# Reading a Nanobody Interface Change by Change: Fulvivirga 5-Fold Beta-Flower Protein

The target is the 5-fold beta-flower protein from Fulvivirga, possibly a single domain of it.

Target sequence: MIEVKNNSGQVLFKIENNTLTNNQGQELLFLDDGTVKNAGGRTLLTINGKDAISIMDDKPIISCVDGNIINLSGQVIGKVEGATTQEEMTFGAGGYILLA

Starting nanobody, numbered sequentially along the chain: QVQLVESGGGSVQAGGSLRLSCAASGSLSNFAIVGWFRQAPGKEREGVAALFVSVGLPYYANSVKGRFTVSLDNAKNTVYLQMNSLKPEDTALYYCAAFGAGPSDDSSPSNTDYWGQGTQVTVSA

Predicted structure:
Amino acid sequence: MIEVKNNSGQVLFKIENNTLTNNQGQELLFLDDGTVKNAGGRTLLTINGKDAISIMDDKPIISCVDGNIINLSGQVIGKVEGATTQEEMTFGAGGYILLA
Amino acid sequence: QVQLVESGGGSVQAGGSLRLSCAASGSLSNFAIVGWFRQAPGKEREGVAALFVSVGLPYYANSVKGRFTVSLDNAKNTVYLQMNSLKPEDTALYYCAAFGAGPSDDSSPSNTDYWGQGTQVTVSA
Repeated sequence: MIEVKNNSGQVLFKIENNTLTNNQGQELLFLDDGTVKNAGGRTLLTINGKDAISIMDDKPIISCVDGNIINLSGQVIGKVEGATTQEEMTFGAGGYILLA
Repeated sequence: QVQLVESGGGSVQAGGSLRLSCAASGSLSNFAIVGWFRQAPGKEREGVAALFVSVGLPYYANSVKGRFTVSLDNAKNTVYLQMNSLKPEDTALYYCAAFGAGPSDDSSPSNTDYWGQGTQVTVSA
């Protein structure tokens, strides 16, 4: 089970089966072939390796490196724990910047 | 449902400033991305500036960095675009947009894309 946490260690979201859920178990974001979509099918961001990519201009907006969620200034703002792939880590970081 | 209404467009000479407003009929705090797009005649619509609302992170297209500032007033449900040092190539129809993610049931308006009707900005040389 994958957990997305803030710097205080609070679990904000969980990821299972390419789906990001809140602590009430509501499904909010869906990972589909490198895209992160809402329940209405809108792509909100895409994933390229460690980077979540803006739909505005195809540039990175957030990254996940070794489970650390890193903003464009290089600051660690949260963590993704329990992921086994880079894509899962970056999905968690993307969920953080969209919903945290 | 949420309605977005832009205002503040107009004509200005190069080097001038304008401030666009986008008033929402409901809360913008439940959206993930709120911001501004533009479309010039004969060109595709492009992103200009946006906020990642949850973390308050602004994003700017390279062509407008240092000249434009996006901000959100949650109490007024209004997003702003301050445009300084305007250039003729900034001439476009400017749209406010909101995109979000909410629970997957049909009652969540956050999963619907919302667009304003646009406000024209014309910058003369």

Every structure and every binding outcome below is computed by a model that scores predicted interfaces; none is measured.

## 1. I33Y

For I33Y, relative to the parent (here the starting design), binding is predicted to deteriorate badly. Ile33 sits in the binder's CDR1 and packs against the target's Leu98. Tyr33 leaves that residue for the target's Leu44, where it adds a hydrogen bond to the backbone. The binder's Leu57 also loses its contact with the target's Ile97. A likely reason is size: the larger ring does not fit where isoleucine did, and one new hydrogen bond does not make up for it. The parent stays as it is.

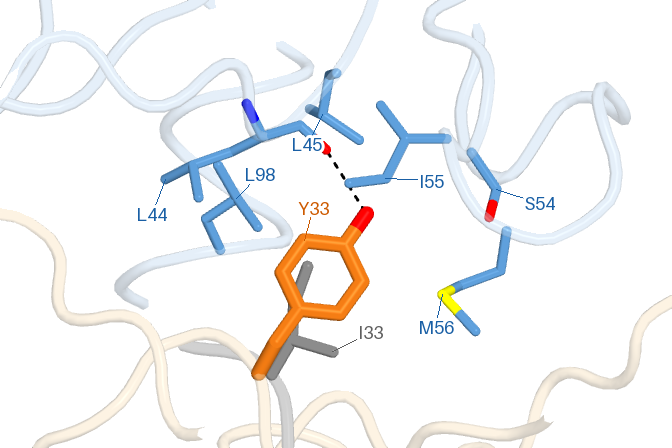
Close-up of I33Y, with the old side chain in gray, the new one in orange and target residues, including Leu44 and Leu98, in blue. Dashes in these pictures mark polar contacts in a single prediction; the description keeps to bonds found in a majority of the models.

## 2. V55P

The affinity conferred by V55P is predicted to trail that of the parent. Val55, in CDR2, packs on the target's Tyr96 and Ile97; Pro55 keeps only Ile97. The effects spread to neighbors. Binder residues Ala32 and Ile33 both lose the target's Leu98, and the side chain of the binder's Ser54 loses its hydrogen bond to the backbone of Ile97. Proline restricts the backbone, which may be why residues around it lose contacts too. The change is dropped.

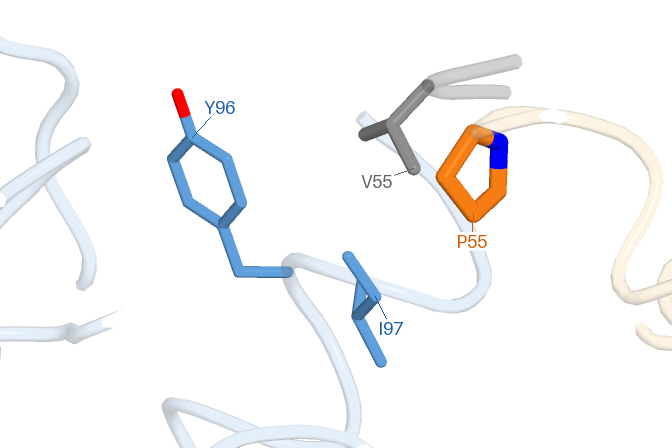
Close-up of V55P beside the target's Tyr96 and Ile97.

## 3. S54T

If this binder is edited by S54T, it is predicted to bind the target less strongly. Ser54, in CDR2, hydrogen-bonds through its side chain to the backbone of the target's Ile97 and Ala100, and packs on Leu99 and Ala100. Thr54 keeps the contact with Ala100 but gives up Leu99, and its single hydrogen bond now goes to the backbone of Leu98. Leu57 of the binder also loses Ile97. Threonine has the same hydroxyl plus a methyl group, so the extra bulk is a plausible cause. The parent remains the starting design.

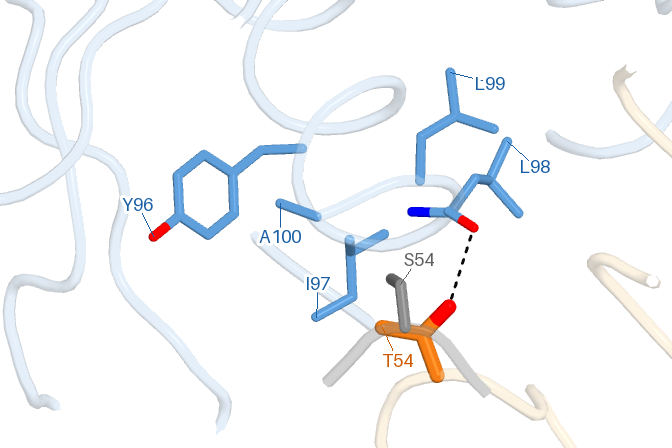
Close-up of S54T among target residues Ile97, Leu98, Leu99 and Ala100.

## 4. S54A

For S54A, relative to the parent, binding is predicted to improve. The same CDR2 position now loses its hydroxyl, and with it both hydrogen bonds to the target's backbone. Ala54 still packs on the target's Leu99 and Ala100, and the backbone of the binder's Ser104 gains a hydrogen bond with the backbone of the target's Glu27. One reading is that a small, nonpolar side chain suits this greasy spot, with no polar group to satisfy. S54A is carried forward, and this candidate becomes the parent.

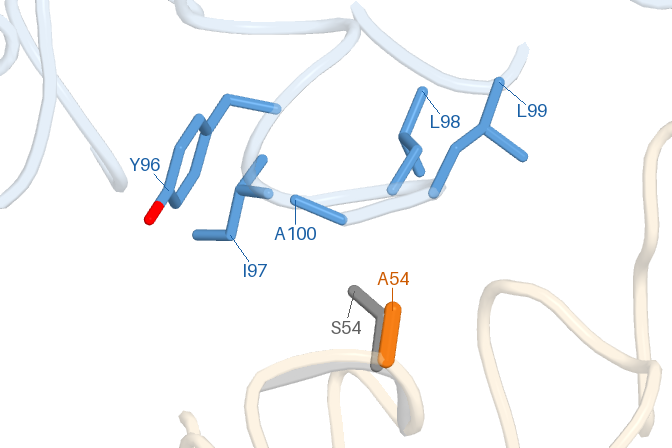
Close-up of S54A among target residues Ile97, Leu98, Leu99 and Ala100.

## 5. N111R

The affinity conferred by N111R is predicted to trail that of the parent. Asn111, in CDR3, packs on the target's Ala39, whereas Arg111 makes no lasting contact with the target. Elsewhere the binder's Phe99 gains Leu44 and Asp113 gains a hydrogen bond to Asn38. Against that, Phe52 and Leu57 both lose Ile97, and Ser104 loses its backbone hydrogen bond with Glu27. The long, charged side chain seems to find no partner here. The parent is kept.

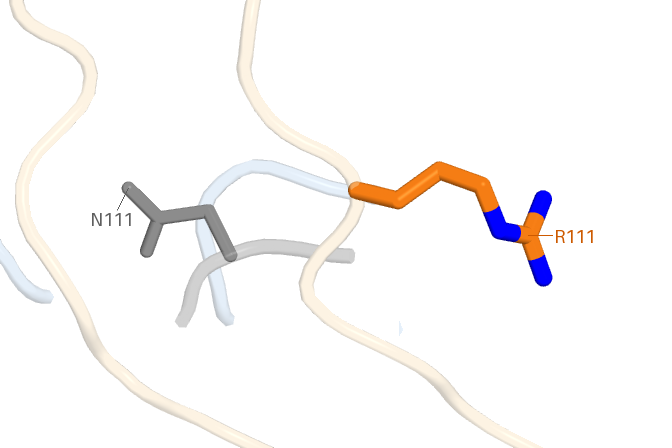
Close-up of N111R, with the old binder laid onto the new pose.

## 6. F52Y

If this binder is edited by F52Y, it is predicted to bind the target more strongly. Phe52, in CDR2, packs on the target's Ile61, Ile97 and Leu98. Tyr52 keeps Ile61 and Leu98, gives up Ile97, and reaches Leu44 and the target's Ser54. Its side chain also hydrogen-bonds to the backbone of Leu44 and Ile55. The binder's Ile33 moves from Leu98 to Leu44 and Ile55, while Ala54 loses its contacts with Leu99 and Ala100. Tyrosine is phenylalanine plus a hydroxyl, so it can plausibly stay in a hydrophobic patch and also satisfy exposed backbone. F52Y joins S54A in the new parent.

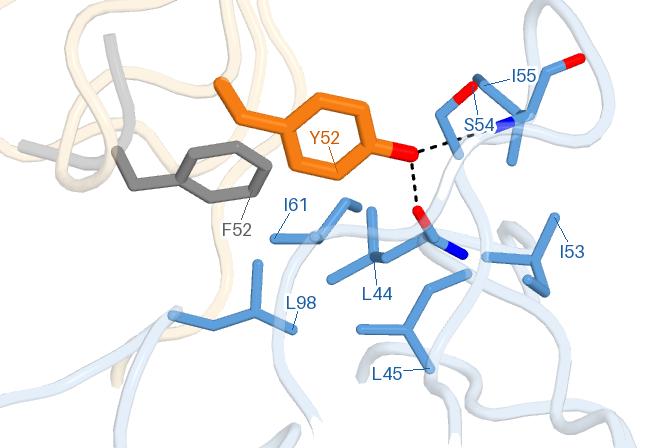
Close-up of F52Y near target residues Leu44, Ser54, Ile55, Ile61 and Leu98.

## 7. Y52D

For Y52D, relative to the parent, binding is predicted to deteriorate badly. The tyrosine just described is replaced by a short, negatively charged aspartate, and the model no longer settles on a placement it trusts. No contacts can therefore be compared for Asp52. The chemistry still suggests a reason: a charge has little to gain among leucines and isoleucines, and the ring that covered them is gone. Tyr52 stays in the parent.

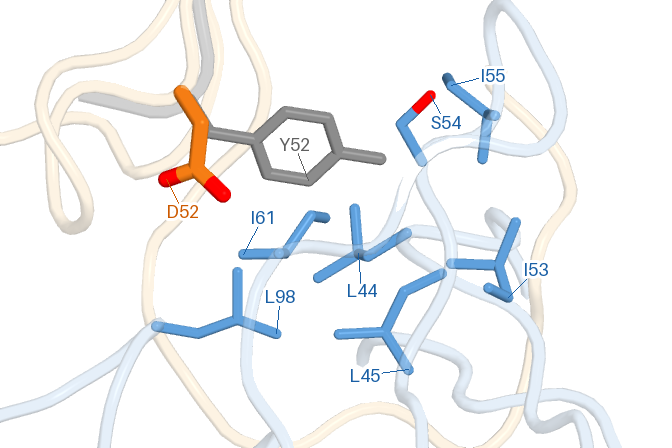
Close-up of Y52D, with the variant laid onto the earlier design's pose, near target residues Leu44, Ile55, Ile61 and Leu98.

## 8. D105E

The affinity conferred by D105E is predicted to roughly equal that of the parent. Asp105, in CDR3, makes only a glancing contact with the target's Gln26, and Glu105 makes no lasting one. The charge is unchanged and the side chain is slightly longer. With so little contact to lose, a near-neutral result is unsurprising. The change is not carried forward.

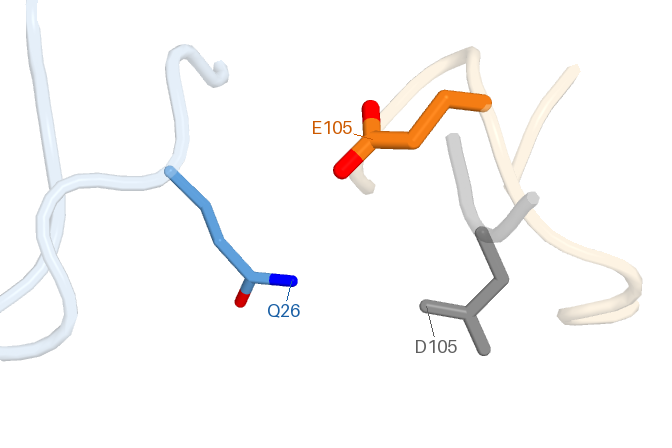
Close-up of D105E by the target's Gln26, with the old binder laid onto the new pose.

## 9. D113Q

If this binder is edited by D113Q, it is predicted to bind the target less strongly. Asp113, in CDR3, packs on the target's Arg42, forms a salt bridge with it, and hydrogen-bonds to Asn38. Gln113 only grazes Arg42. The neighboring Thr112 gains a backbone hydrogen bond to Asn38 and a contact with Gly40, but Ile33 loses Ile55 and Phe99 loses Leu44. Glutamine is polar but uncharged, so the missing salt bridge is the natural suspect. The parent keeps Asp113.

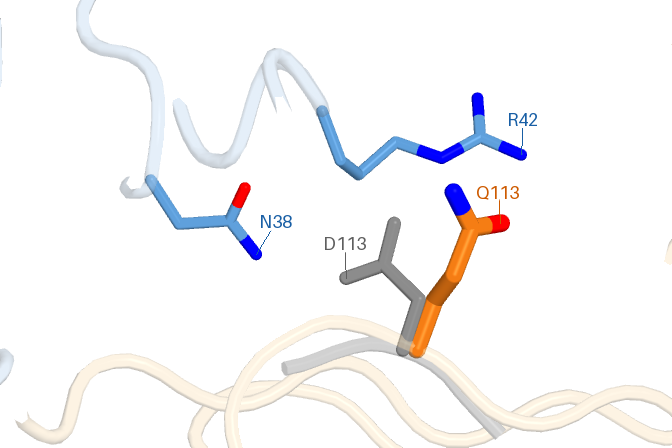
Close-up of D113Q beside the target's Asn38 and Arg42.

## 10. G102L

For G102L, relative to the parent, binding is predicted to persist almost unchanged. Gly102, in CDR3, has only a marginal contact with the target's Leu28. Leu102 instead packs on Leu99, a sensible hydrophobic pairing that brings no clear predicted gain. The contacts do not explain why. The parent continues with glycine.

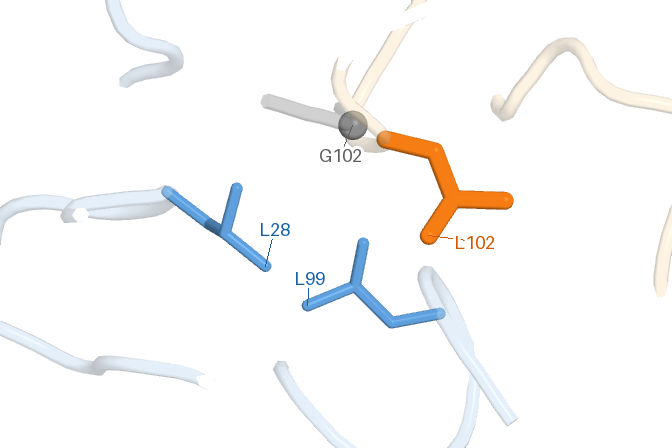
Close-up of G102L near the target's Leu28 and Leu99.

## 11. F99N

The affinity conferred by F99N is predicted to trail far behind that of the parent. Phe99, in CDR3, packs on the target's Arg42 and Leu44. Asn99 still touches Arg42 but loses Leu44. Other binder residues lose contacts as well: Tyr52 with Leu44, Lys65 with Asp57, and Ala101 with Leu99. Asparagine is smaller and polar, so it probably cannot replace the hydrophobic cover that the aromatic ring gives Leu44. Phe99 is retained.

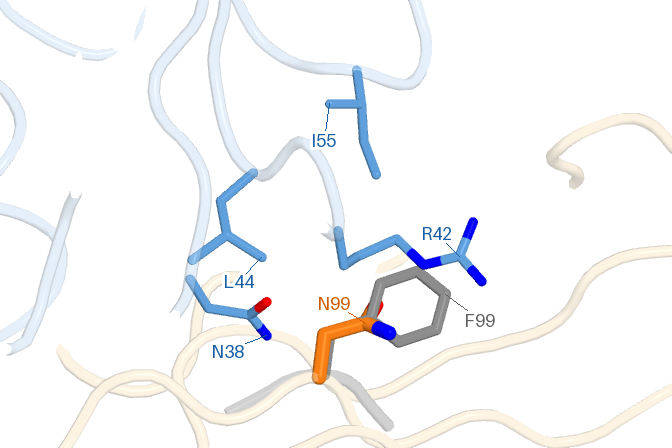
Close-up of F99N near target residues Asn38, Arg42, Leu44 and Ile55.

## 12. Y59W

If this binder is edited by Y59W, it is predicted to bind the target much less strongly. Tyr59, in CDR2, packs on the target's Ser54, Met56, Lys59 and Ile61, and its side chain hydrogen-bonds to the backbone of Pro60. Trp59 is left with Met56 and Asp57. Nearby, Ile33 trades Leu44 and Ile55 for Met56, and Phe37 loses Met56. Both side chains are aromatic, so aromaticity alone is not enough; tryptophan's greater bulk and lack of a hydroxyl may both count against it. The parent stands.

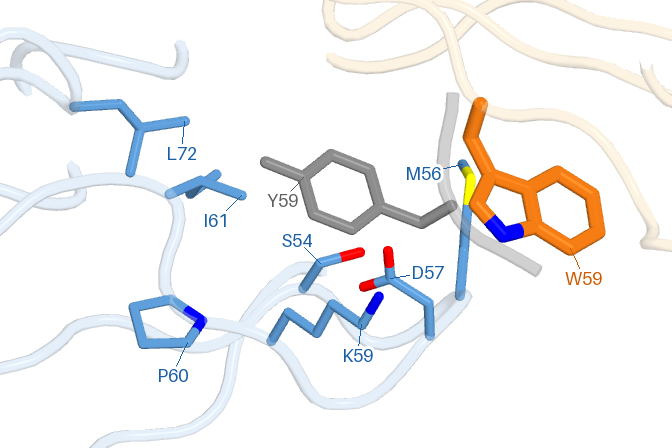
Close-up of Y59W near target residues Ser54, Met56, Asp57, Lys59, Pro60 and Ile61.

## 13. D113P

For D113P, relative to the parent, binding is predicted to deteriorate. Pro113 still packs on the target's Arg42, but the salt bridge and the hydrogen bond to Asn38 are gone. Tyr52 also loses its packing on Leu44 and its hydrogen bond to that residue's backbone, though it gains Ile97. As with glutamine here, the negative charge that pairs with Arg42 is missing. The change is set aside.

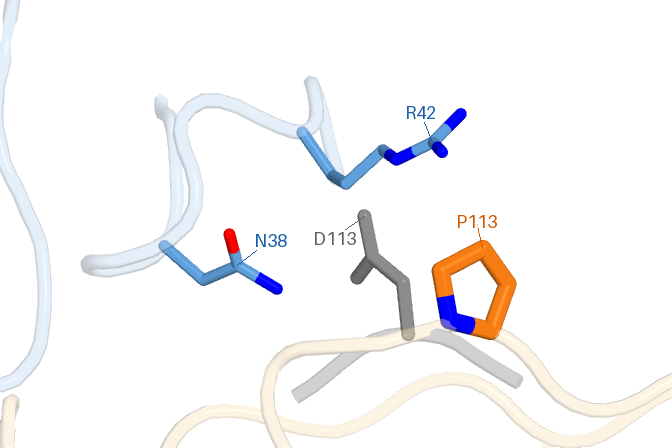
Close-up of D113P beside the target's Asn38 and Arg42.

## 14. D113F

The affinity conferred by D113F is predicted to trail far behind that of the parent. Phe113 packs on the target's Arg42 and gains Leu44, yet it too loses the salt bridge and the hydrogen bond to Asn38. Ile33 gives up Leu44 and Ile55 for Leu98, and Tyr52 loses its hydrogen bond to the backbone of Leu44. Added hydrophobic contact does not appear to replace the lost charge. Asp113 remains.

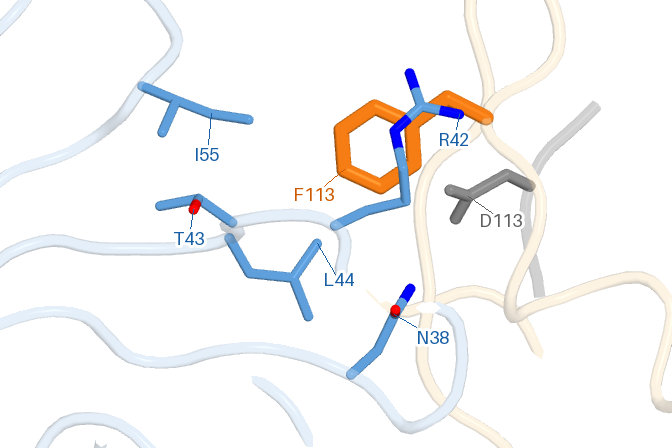
Close-up of D113F near target residues Asn38, Arg42 and Leu44.

## 15. A50V

If this binder is edited by A50V, it is predicted to bind the target about as strongly. Ala50, in CDR2, packs on the target's Met56, and Val50 does the same. Phe37 loses Met56 and Tyr52 loses its packing on Leu44, without a clear predicted cost. Both residues are small and hydrophobic, which fits the near tie. The parent keeps alanine.

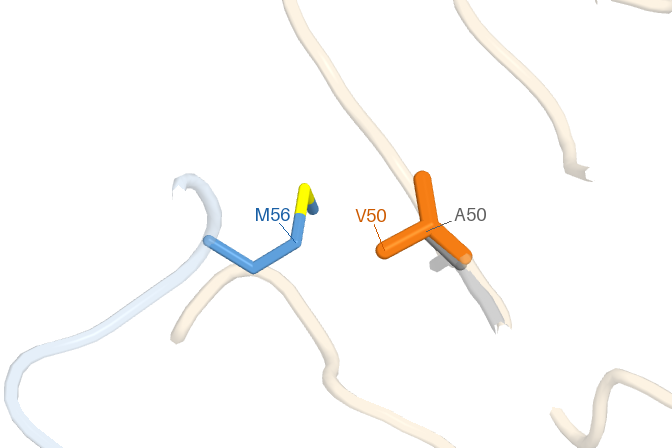
Close-up of A50V beside the target's Met56.

## 16. G100S

For G100S, relative to the parent, binding is predicted to persist nearly unchanged. Gly100, in CDR3, works through its backbone, which hydrogen-bonds to the target's Asn38, and Ser100 keeps that bond. The only other shift is Tyr52 packing on Leu45 instead of Leu44. Since the backbone does the work, a small added side chain plausibly matters little. The parent keeps glycine.

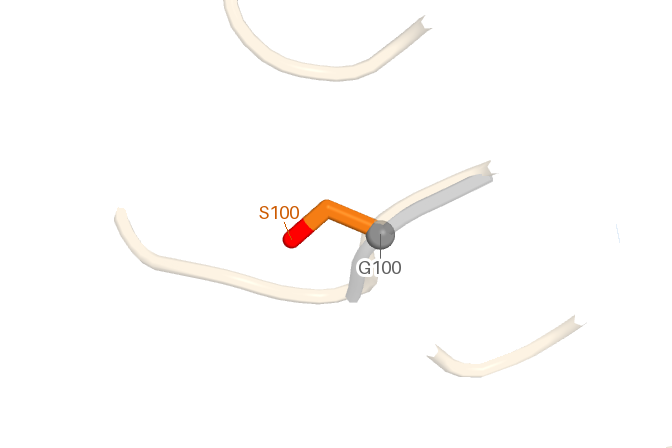
Close-up of G100S, showing the old and new side chains.

## 17. V55F

The affinity conferred by V55F is predicted to exceed that of the parent. Val55, in CDR2, packs on the target's Ile97; Phe55 covers Tyr96, Ile97 and Ala100. The binder's Leu57 regains Ile97, Tyr52 shifts its packing from Leu44 to Leu45, and Lys65 no longer sits close to the like-charged Lys59. The larger aromatic surface probably suits this hydrophobic patch, where proline at the same position fares worse. V55F is carried forward with S54A and F52Y.

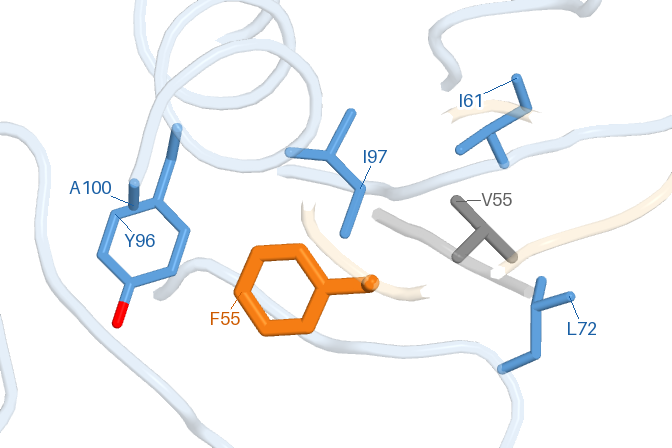
Close-up of V55F near target residues Tyr96, Ile97 and Ala100.

## The best design and what this target wants

The best candidate combines F52Y, S54A and V55F, and is predicted to bind far more strongly than the starting design.

Best design: QVQLVESGGGSVQAGGSLRLSCAASGSLSNFAIVGWFRQAPGKEREGVAALYVAFGLPYYANSVKGRFTVSLDNAKNTVYLQMNSLKPEDTALYYCAAFGAGPSDDSSPSNTDYWGQGTQVTVSA

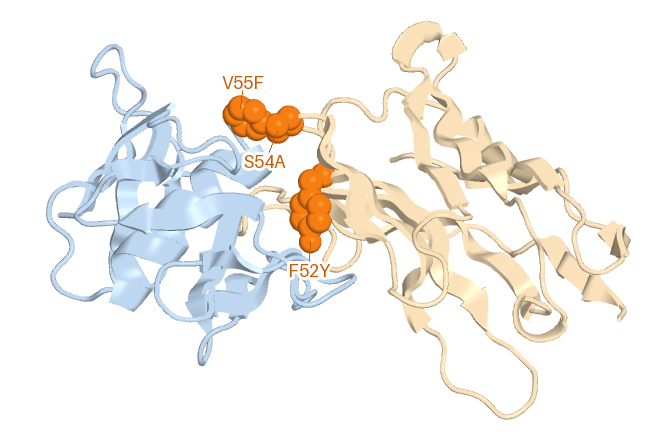
The whole complex, with the target in pale blue, the binder in pale orange and the side chains that differ from the start as orange spheres.

The predictions favor a binder that covers the target's hydrophobic surface with well-fitted side chains and places a few polar groups precisely. In CDR2, position 52 wants an aromatic ring, preferably tyrosine, whose hydroxyl can reach the target's backbone; aspartate is to be avoided. Position 55 favors phenylalanine over valine, and valine over proline. Position 54 favors alanine over serine, and serine over threonine, though its own contacts shift between parents, so the reason is uncertain. Position 59 wants tyrosine rather than tryptophan.

In CDR3, position 113 wants aspartate to pair with the target's Arg42: glutamine, proline and phenylalanine all lose the salt bridge and all fare worse. Position 99 favors phenylalanine over asparagine, to cover Leu44. Position 111 favors asparagine over arginine. In CDR1, position 33 favors isoleucine over the bulkier tyrosine.

Positions 50, 100, 102 and 105 tolerate the single changes tried, so they offer freedom but no demonstrated gain. The general caution is that a new contact is no guarantee of better predicted binding: I33Y, D113F and G102L all gain one without improving on the parent.